Engineer: The target is an outer membrane beta-barrel domain protein from Chitinophagaceae, and the binder is a helical minibinder of 65 residues.

Target sequence: MKMLLVASMLIGMNVNAQSTASGTDATKVVFFEVGGPGLISVNYDMRFGKTNDGFGFRAGFGGWSLKNSKLLLIPLGLNYITGKNGRDYFEVGAGSTIVSNSDKDPGDGPFKNSFGFISLGYRKQPVDGGYFFKAALVPVFGKGFFWPYYAGVGFGYAF

Starting binder: DIYKIIRKVQDAPNLVFLAPDSKEGRKEIRKRAKELEKIKKETDDLIAKLWLGVQLAVVYAALNN

What is the site like?

Analyst: It is largely hydrophobic and rich in aromatics. The target's strands supply Val34, Ile40, Trp64 and Trp147, and its loops add Pro110, Tyr149 and Tyr150. The binder meets them with helices 1 and 3. All structures and binding changes here are computed predictions, not observations. Each design is compared with the reference, the best so far, and only improvements carry forward.

Engineer: True or false: with p.Gln10Met, the binder is predicted to bind less well than the starting reference.

Analyst: False; it is predicted to bind about as well. In helix 1, Gln10 rests against the target's Pro110 and Trp147. Methionine, similarly long but nonpolar, keeps both and reaches Phe145, without evident benefit.

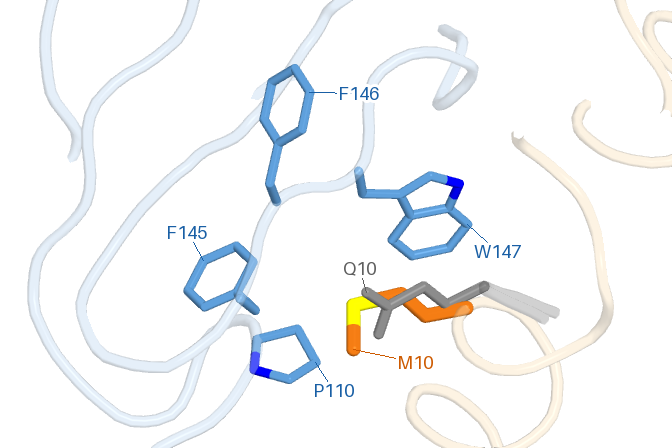
Close-up of p.Gln10Met by target Pro110, Phe145 and Trp147, with the old side chain gray, the new one orange and target residues blue. In every panel, a dashed line is a polar contact in that particular model; the description keeps to bonds found in a majority of the models.

Engineer: Is p.Trp51Tyr better, worse or the same as the reference?

Analyst: Worse, by prediction. Trp51 in helix 3 lies among the target's Leu39, Trp64, Trp147 and Tyr150, and hydrogen-bonds to Tyr150. The tyrosine cannot be placed reliably, so a poorer fit for its smaller, hydroxyl-bearing ring is only an inference.

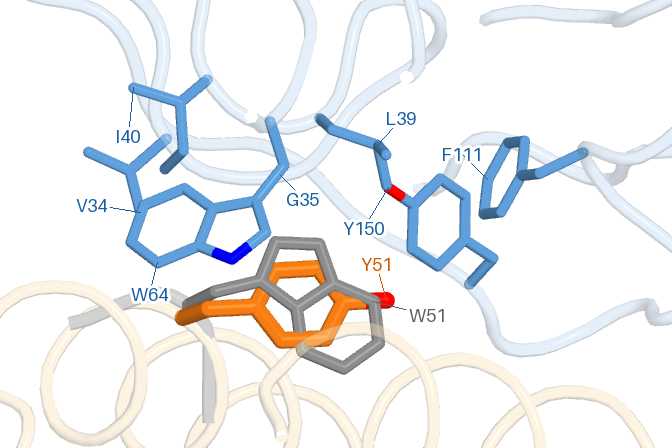
Close-up of p.Trp51Tyr with target Leu39, Trp64 and Tyr150.

Engineer: Summarise the binding consequence of p.Leu15Val.

Analyst: Essentially unaltered predicted binding. Leu15 in helix 1 leans on the target's Tyr149, which the shorter valine only grazes. That contact seems to contribute little.

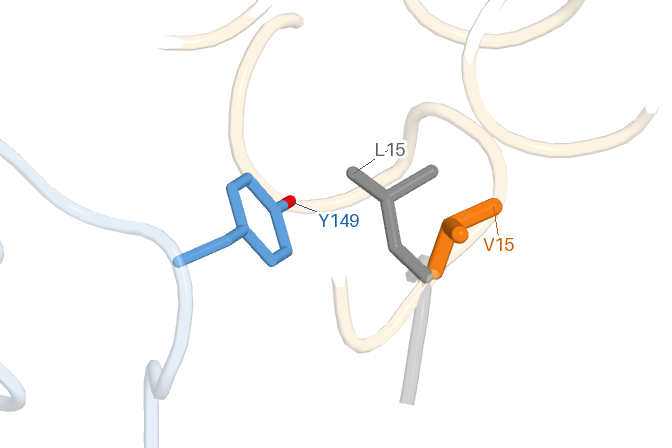
Close-up of p.Leu15Val with target Tyr149.

Engineer: True or false: p.Gln55Asn weakens predicted binding.

Analyst: True, it is predicted to bind far less well. Gln55 in helix 3 lies against the target's Tyr150 and hydrogen-bonds to the backbone of Ala151. Asparagine carries the same amide on a shorter chain and may fall short of that backbone, though its modelled position is uncertain.

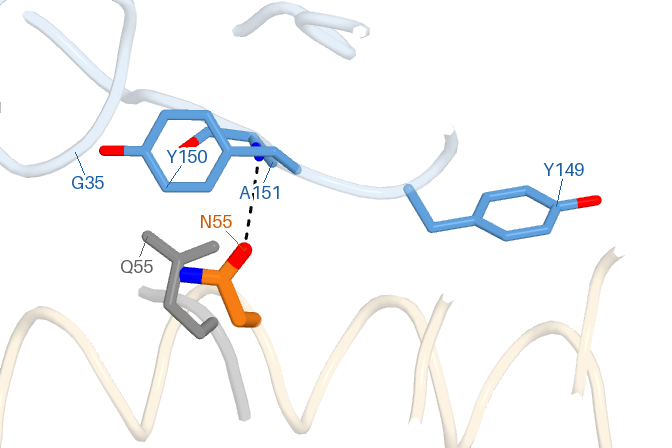
Close-up of p.Gln55Asn with target Tyr150 and Ala151.

Engineer: Does p.Val16Thr come out better, worse or the same?

Analyst: About the same in the prediction. Threonine has valine's branched shape and preserves this helix 1 contact with the target's Tyr149, so its hydroxyl appears tolerated. Elsewhere, the binder's Leu15 leaves Tyr149 and its Ile6 meets the target's Leu39.

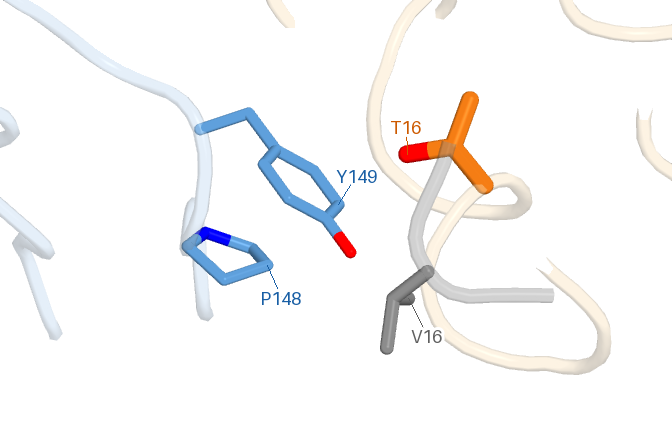
Close-up of p.Val16Thr with target Pro148 and Tyr149.

Engineer: Summarise what p.Ile47Phe does to binding.

Analyst: Predicted binding is enhanced, and this becomes the reference. Both side chains reach from helix 3 to the target's Ile40, but the broad, nonpolar ring may cover it better. The binder's Phe17 also replaces Leu15 against the target's Tyr149, so the gain may not be wholly local.

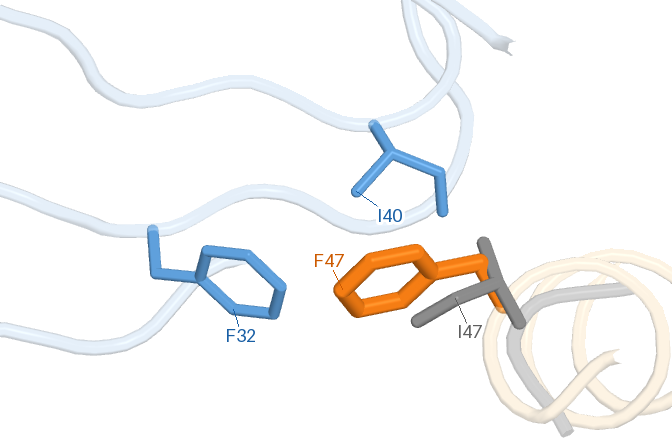
Close-up of p.Ile47Phe with target Phe32 and Ile40.

Engineer: True or false: with p.Trp51Phe, the binder falls behind this new reference.

Analyst: True, it is predicted to bind less well. Phenylalanine keeps the target's Leu39 and Tyr150 and adds Gly35, but loses Trp64, Trp147 and the hydrogen bond. The smaller ring apparently spans less of the site in this design. The binder's Arg7 also comes near the target's Lys112, pairing positive charges.

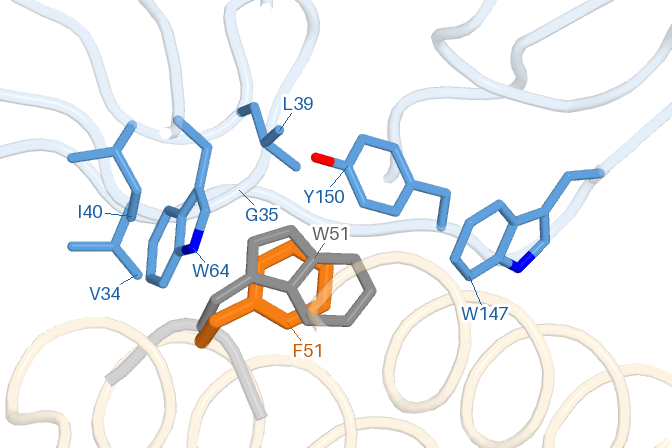
Close-up of p.Trp51Phe with target Gly35, Leu39, Trp64, Trp147 and Tyr150.

Engineer: Is p.Val58Ile better, worse or the same?

Analyst: It is predicted to be worse. Valine in helix 3 touches the target's Tyr149, whereas isoleucine meets Ala151 instead. The binder's Gln55 also settles against Ala151, while its Asp45 loses a hydrogen bond to the target's Trp64 and contact with Leu66. The extra bulk may shift the helix.

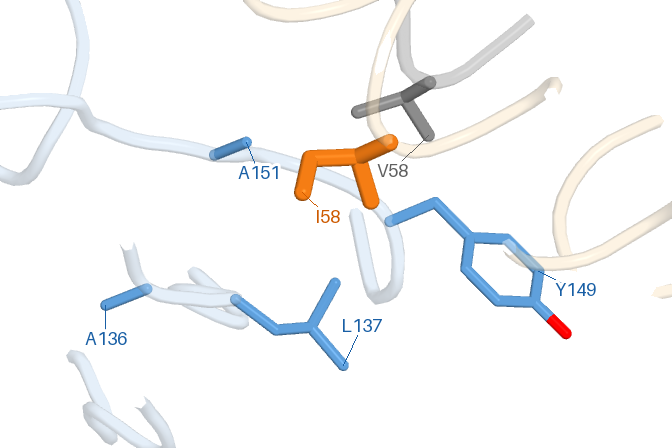
Close-up of p.Val58Ile with target Tyr149 and Ala151.

Engineer: Summarise the effect of p.Gln10Asn.

Analyst: Reduced predicted binding. The shorter side chain still touches the target's Pro110 but no longer reaches Trp147, a plausible cost. The binder's Arg7 again approaches the target's Lys112, and its Asp45 leaves the target's Leu66.

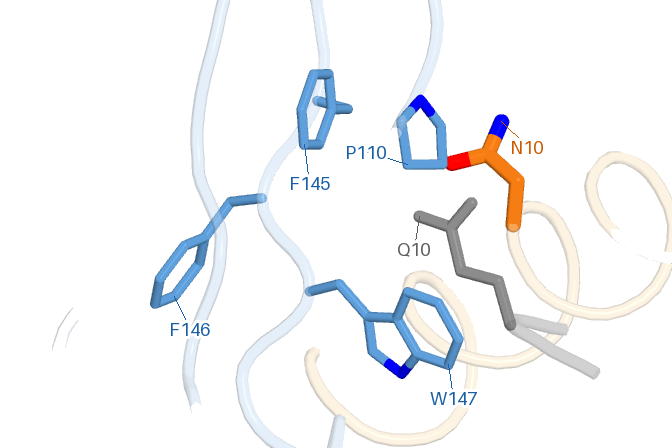
Close-up of p.Gln10Asn with target Pro110 and Trp147.

Engineer: True or false: p.Gln10Met, now alongside the binder's Phe47, binds less well than the reference.

Analyst: True, predicted binding drops, although this mutation is neutral in the starting binder. Methionine touches the target's Pro110 and Trp147 just as glutamine does, this time without Phe145. These contacts don't explain the drop, but length alone evidently isn't enough.

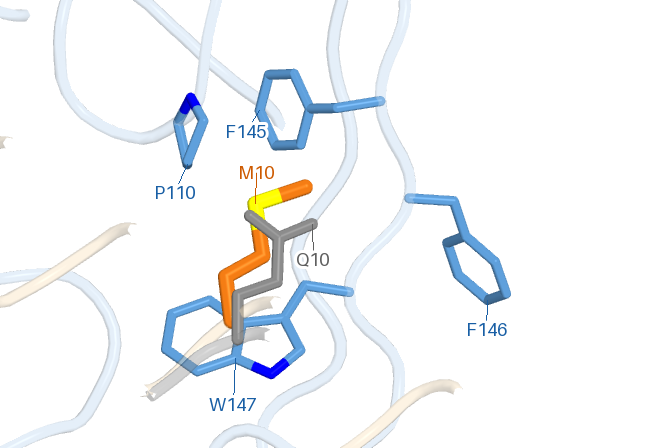
Close-up of p.Gln10Met with target Pro110, Phe145 and Trp147.

Engineer: Is p.Phe47Tyr better, worse or the same?

Analyst: Worse, as modelled. Tyrosine keeps the target's Ile40 and even adds Trp64. However, its hydroxyl has no apparent hydrogen-bond partner, and placing it against a hydrophobic surface may cost more than the added contact earns.

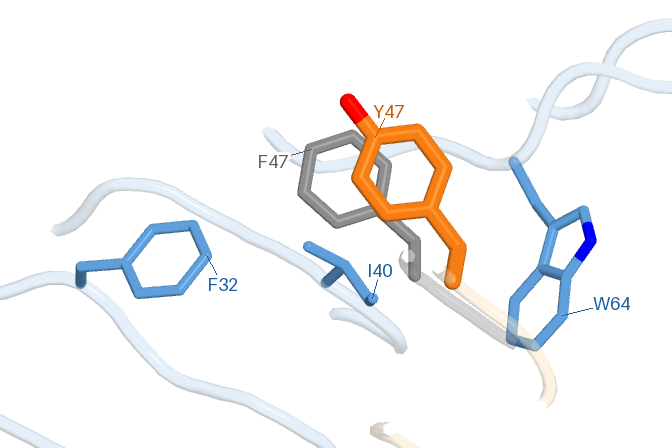
Close-up of p.Phe47Tyr with target Phe32, Ile40 and Trp64.

Engineer: Summarise the binding consequence of p.Pro13His.

Analyst: Greatly enhanced predicted binding, making this the reference, with Phe47 retained. Pro13 in helix 1 simply rests on the target's Tyr149. Histidine lies against both Trp147 and Tyr149, and hydrogen-bonds to Trp147 and the Tyr149 backbone. A flat ring with polar nitrogens seems well matched to these aromatics, and removing proline may also ease the helix. The binder's Asp45 loses the target's Leu66 here too, so that contact looks dispensable.

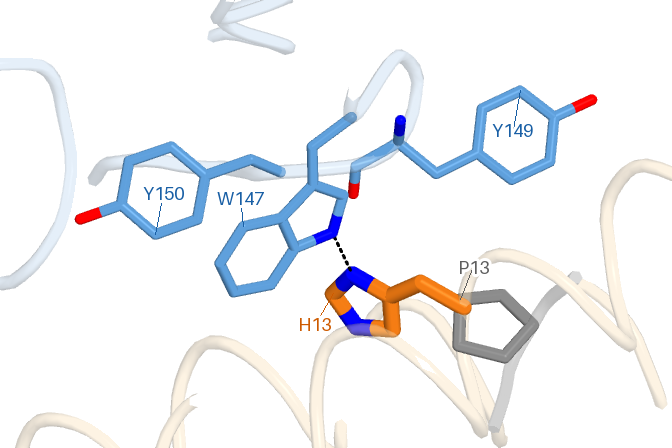
Close-up of p.Pro13His with target Trp147, Tyr149 and Tyr150.

Engineer: True or false: p.Ala48Val lowers predicted binding relative to that reference.

Analyst: False; it is expected to bind about as well. Either residue sits against the target's Trp64 from helix 3. There seems to be room for valine, but it finds no new partner.

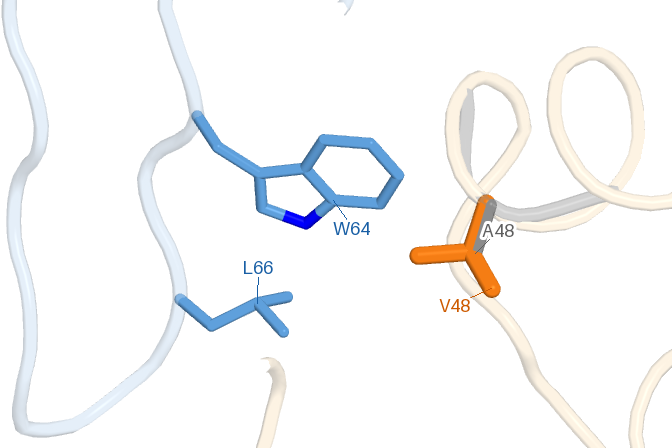
Close-up of p.Ala48Val with target Trp64 and Leu66.

Engineer: With the binder's His13 present, is p.Trp51Phe better, worse or the same?

Analyst: About the same, by prediction. Phenylalanine again gives up the target's Trp147 and the hydrogen bond to Tyr150, but now keeps Trp64 alongside Gly35, Leu39 and Tyr150. The binder's Tyr3 gains a hydrogen bond to the target's Phe111 backbone, while binder Ile5 and Ile6 meet target Trp64 and Leu39, respectively. These contacts, or His13's hold on Trp147, may compensate for the smaller ring.

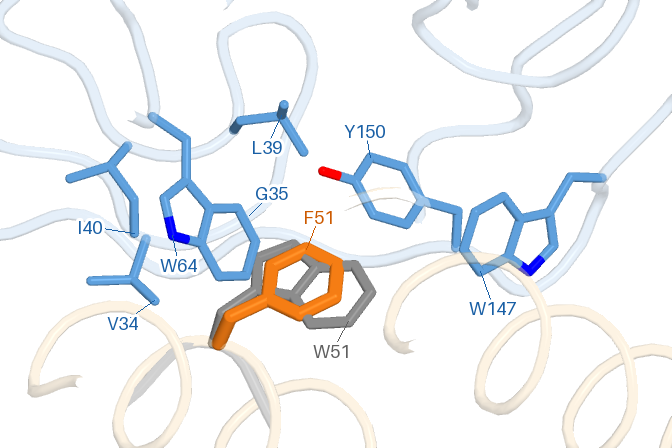
Close-up of p.Trp51Phe with target Gly35, Leu39, Trp64, Trp147 and Tyr150.

Engineer: Summarise the effect of p.Leu18Ala.

Analyst: Predicted binding is largely unaltered. Neither residue at this helix 1 position makes lasting contact with the target, so trimming it probably costs the interface nothing. The binder's Asp45 regains the target's Leu66, to no clear effect.

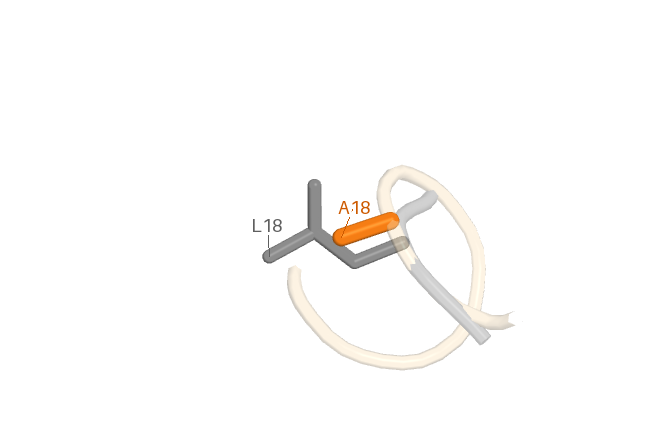
Close-up of p.Leu18Ala, with no target residue near enough to draw.

Engineer: True or false: with p.Leu50Met, the binder no longer matches the reference.

Analyst: False; its predicted binding is much the same. Leu50 in helix 3 touches the target's Val34, and the longer, flexible methionine extends to Phe32 as well. Either hydrophobic side chain seems to serve.

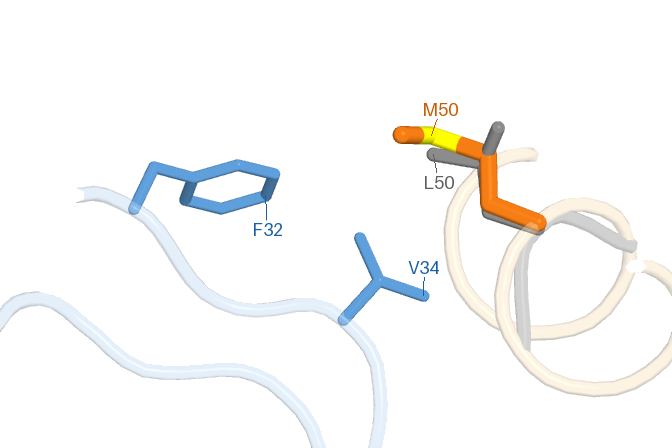
Close-up of p.Leu50Met with target Phe32 and Val34.

Engineer: Which design is best overall?

Analyst: The one carrying p.Pro13His+p.Ile47Phe. It is predicted to bind far better than the starting binder, with a confidently modelled interface.

Final binder: DIYKIIRKVQDAHNLVFLAPDSKEGRKEIRKRAKELEKIKKETDDLFAKLWLGVQLAVVYAALNN

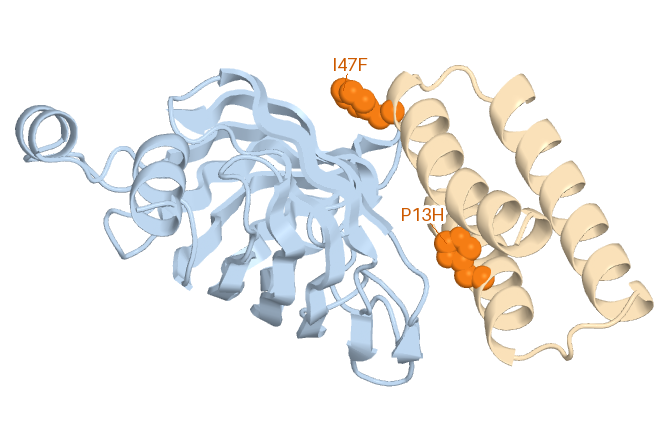
The whole final complex, with the target pale blue, the binder pale orange and the side chains that differ from the start as orange spheres.

Engineer: What does this target want from a binder?

Analyst: The predictions favor hydrophobic coverage with well-placed hydrogen bonds. In helix 1, they favor histidine at 13, engaging the target's Trp147 and Tyr149, and glutamine at 10, spanning Pro110 and Trp147. In helix 3, they favor phenylalanine at 47 against the target's Ile40, glutamine at 55 to reach the Ala151 backbone, and compact valine at 58 beside Tyr149. Tryptophan is the most dependable choice at 51, where phenylalanine keeps pace only in the design carrying His13.

Binder positions 15, 16, 18, 48 and 50 tolerate the mutations tried. The predictions argue against shortening either glutamine to asparagine, methionine at 10 in the Phe47 design, tyrosine at 47 or 51, and isoleucine at 58. Touching more of the target does not by itself improve predicted binding.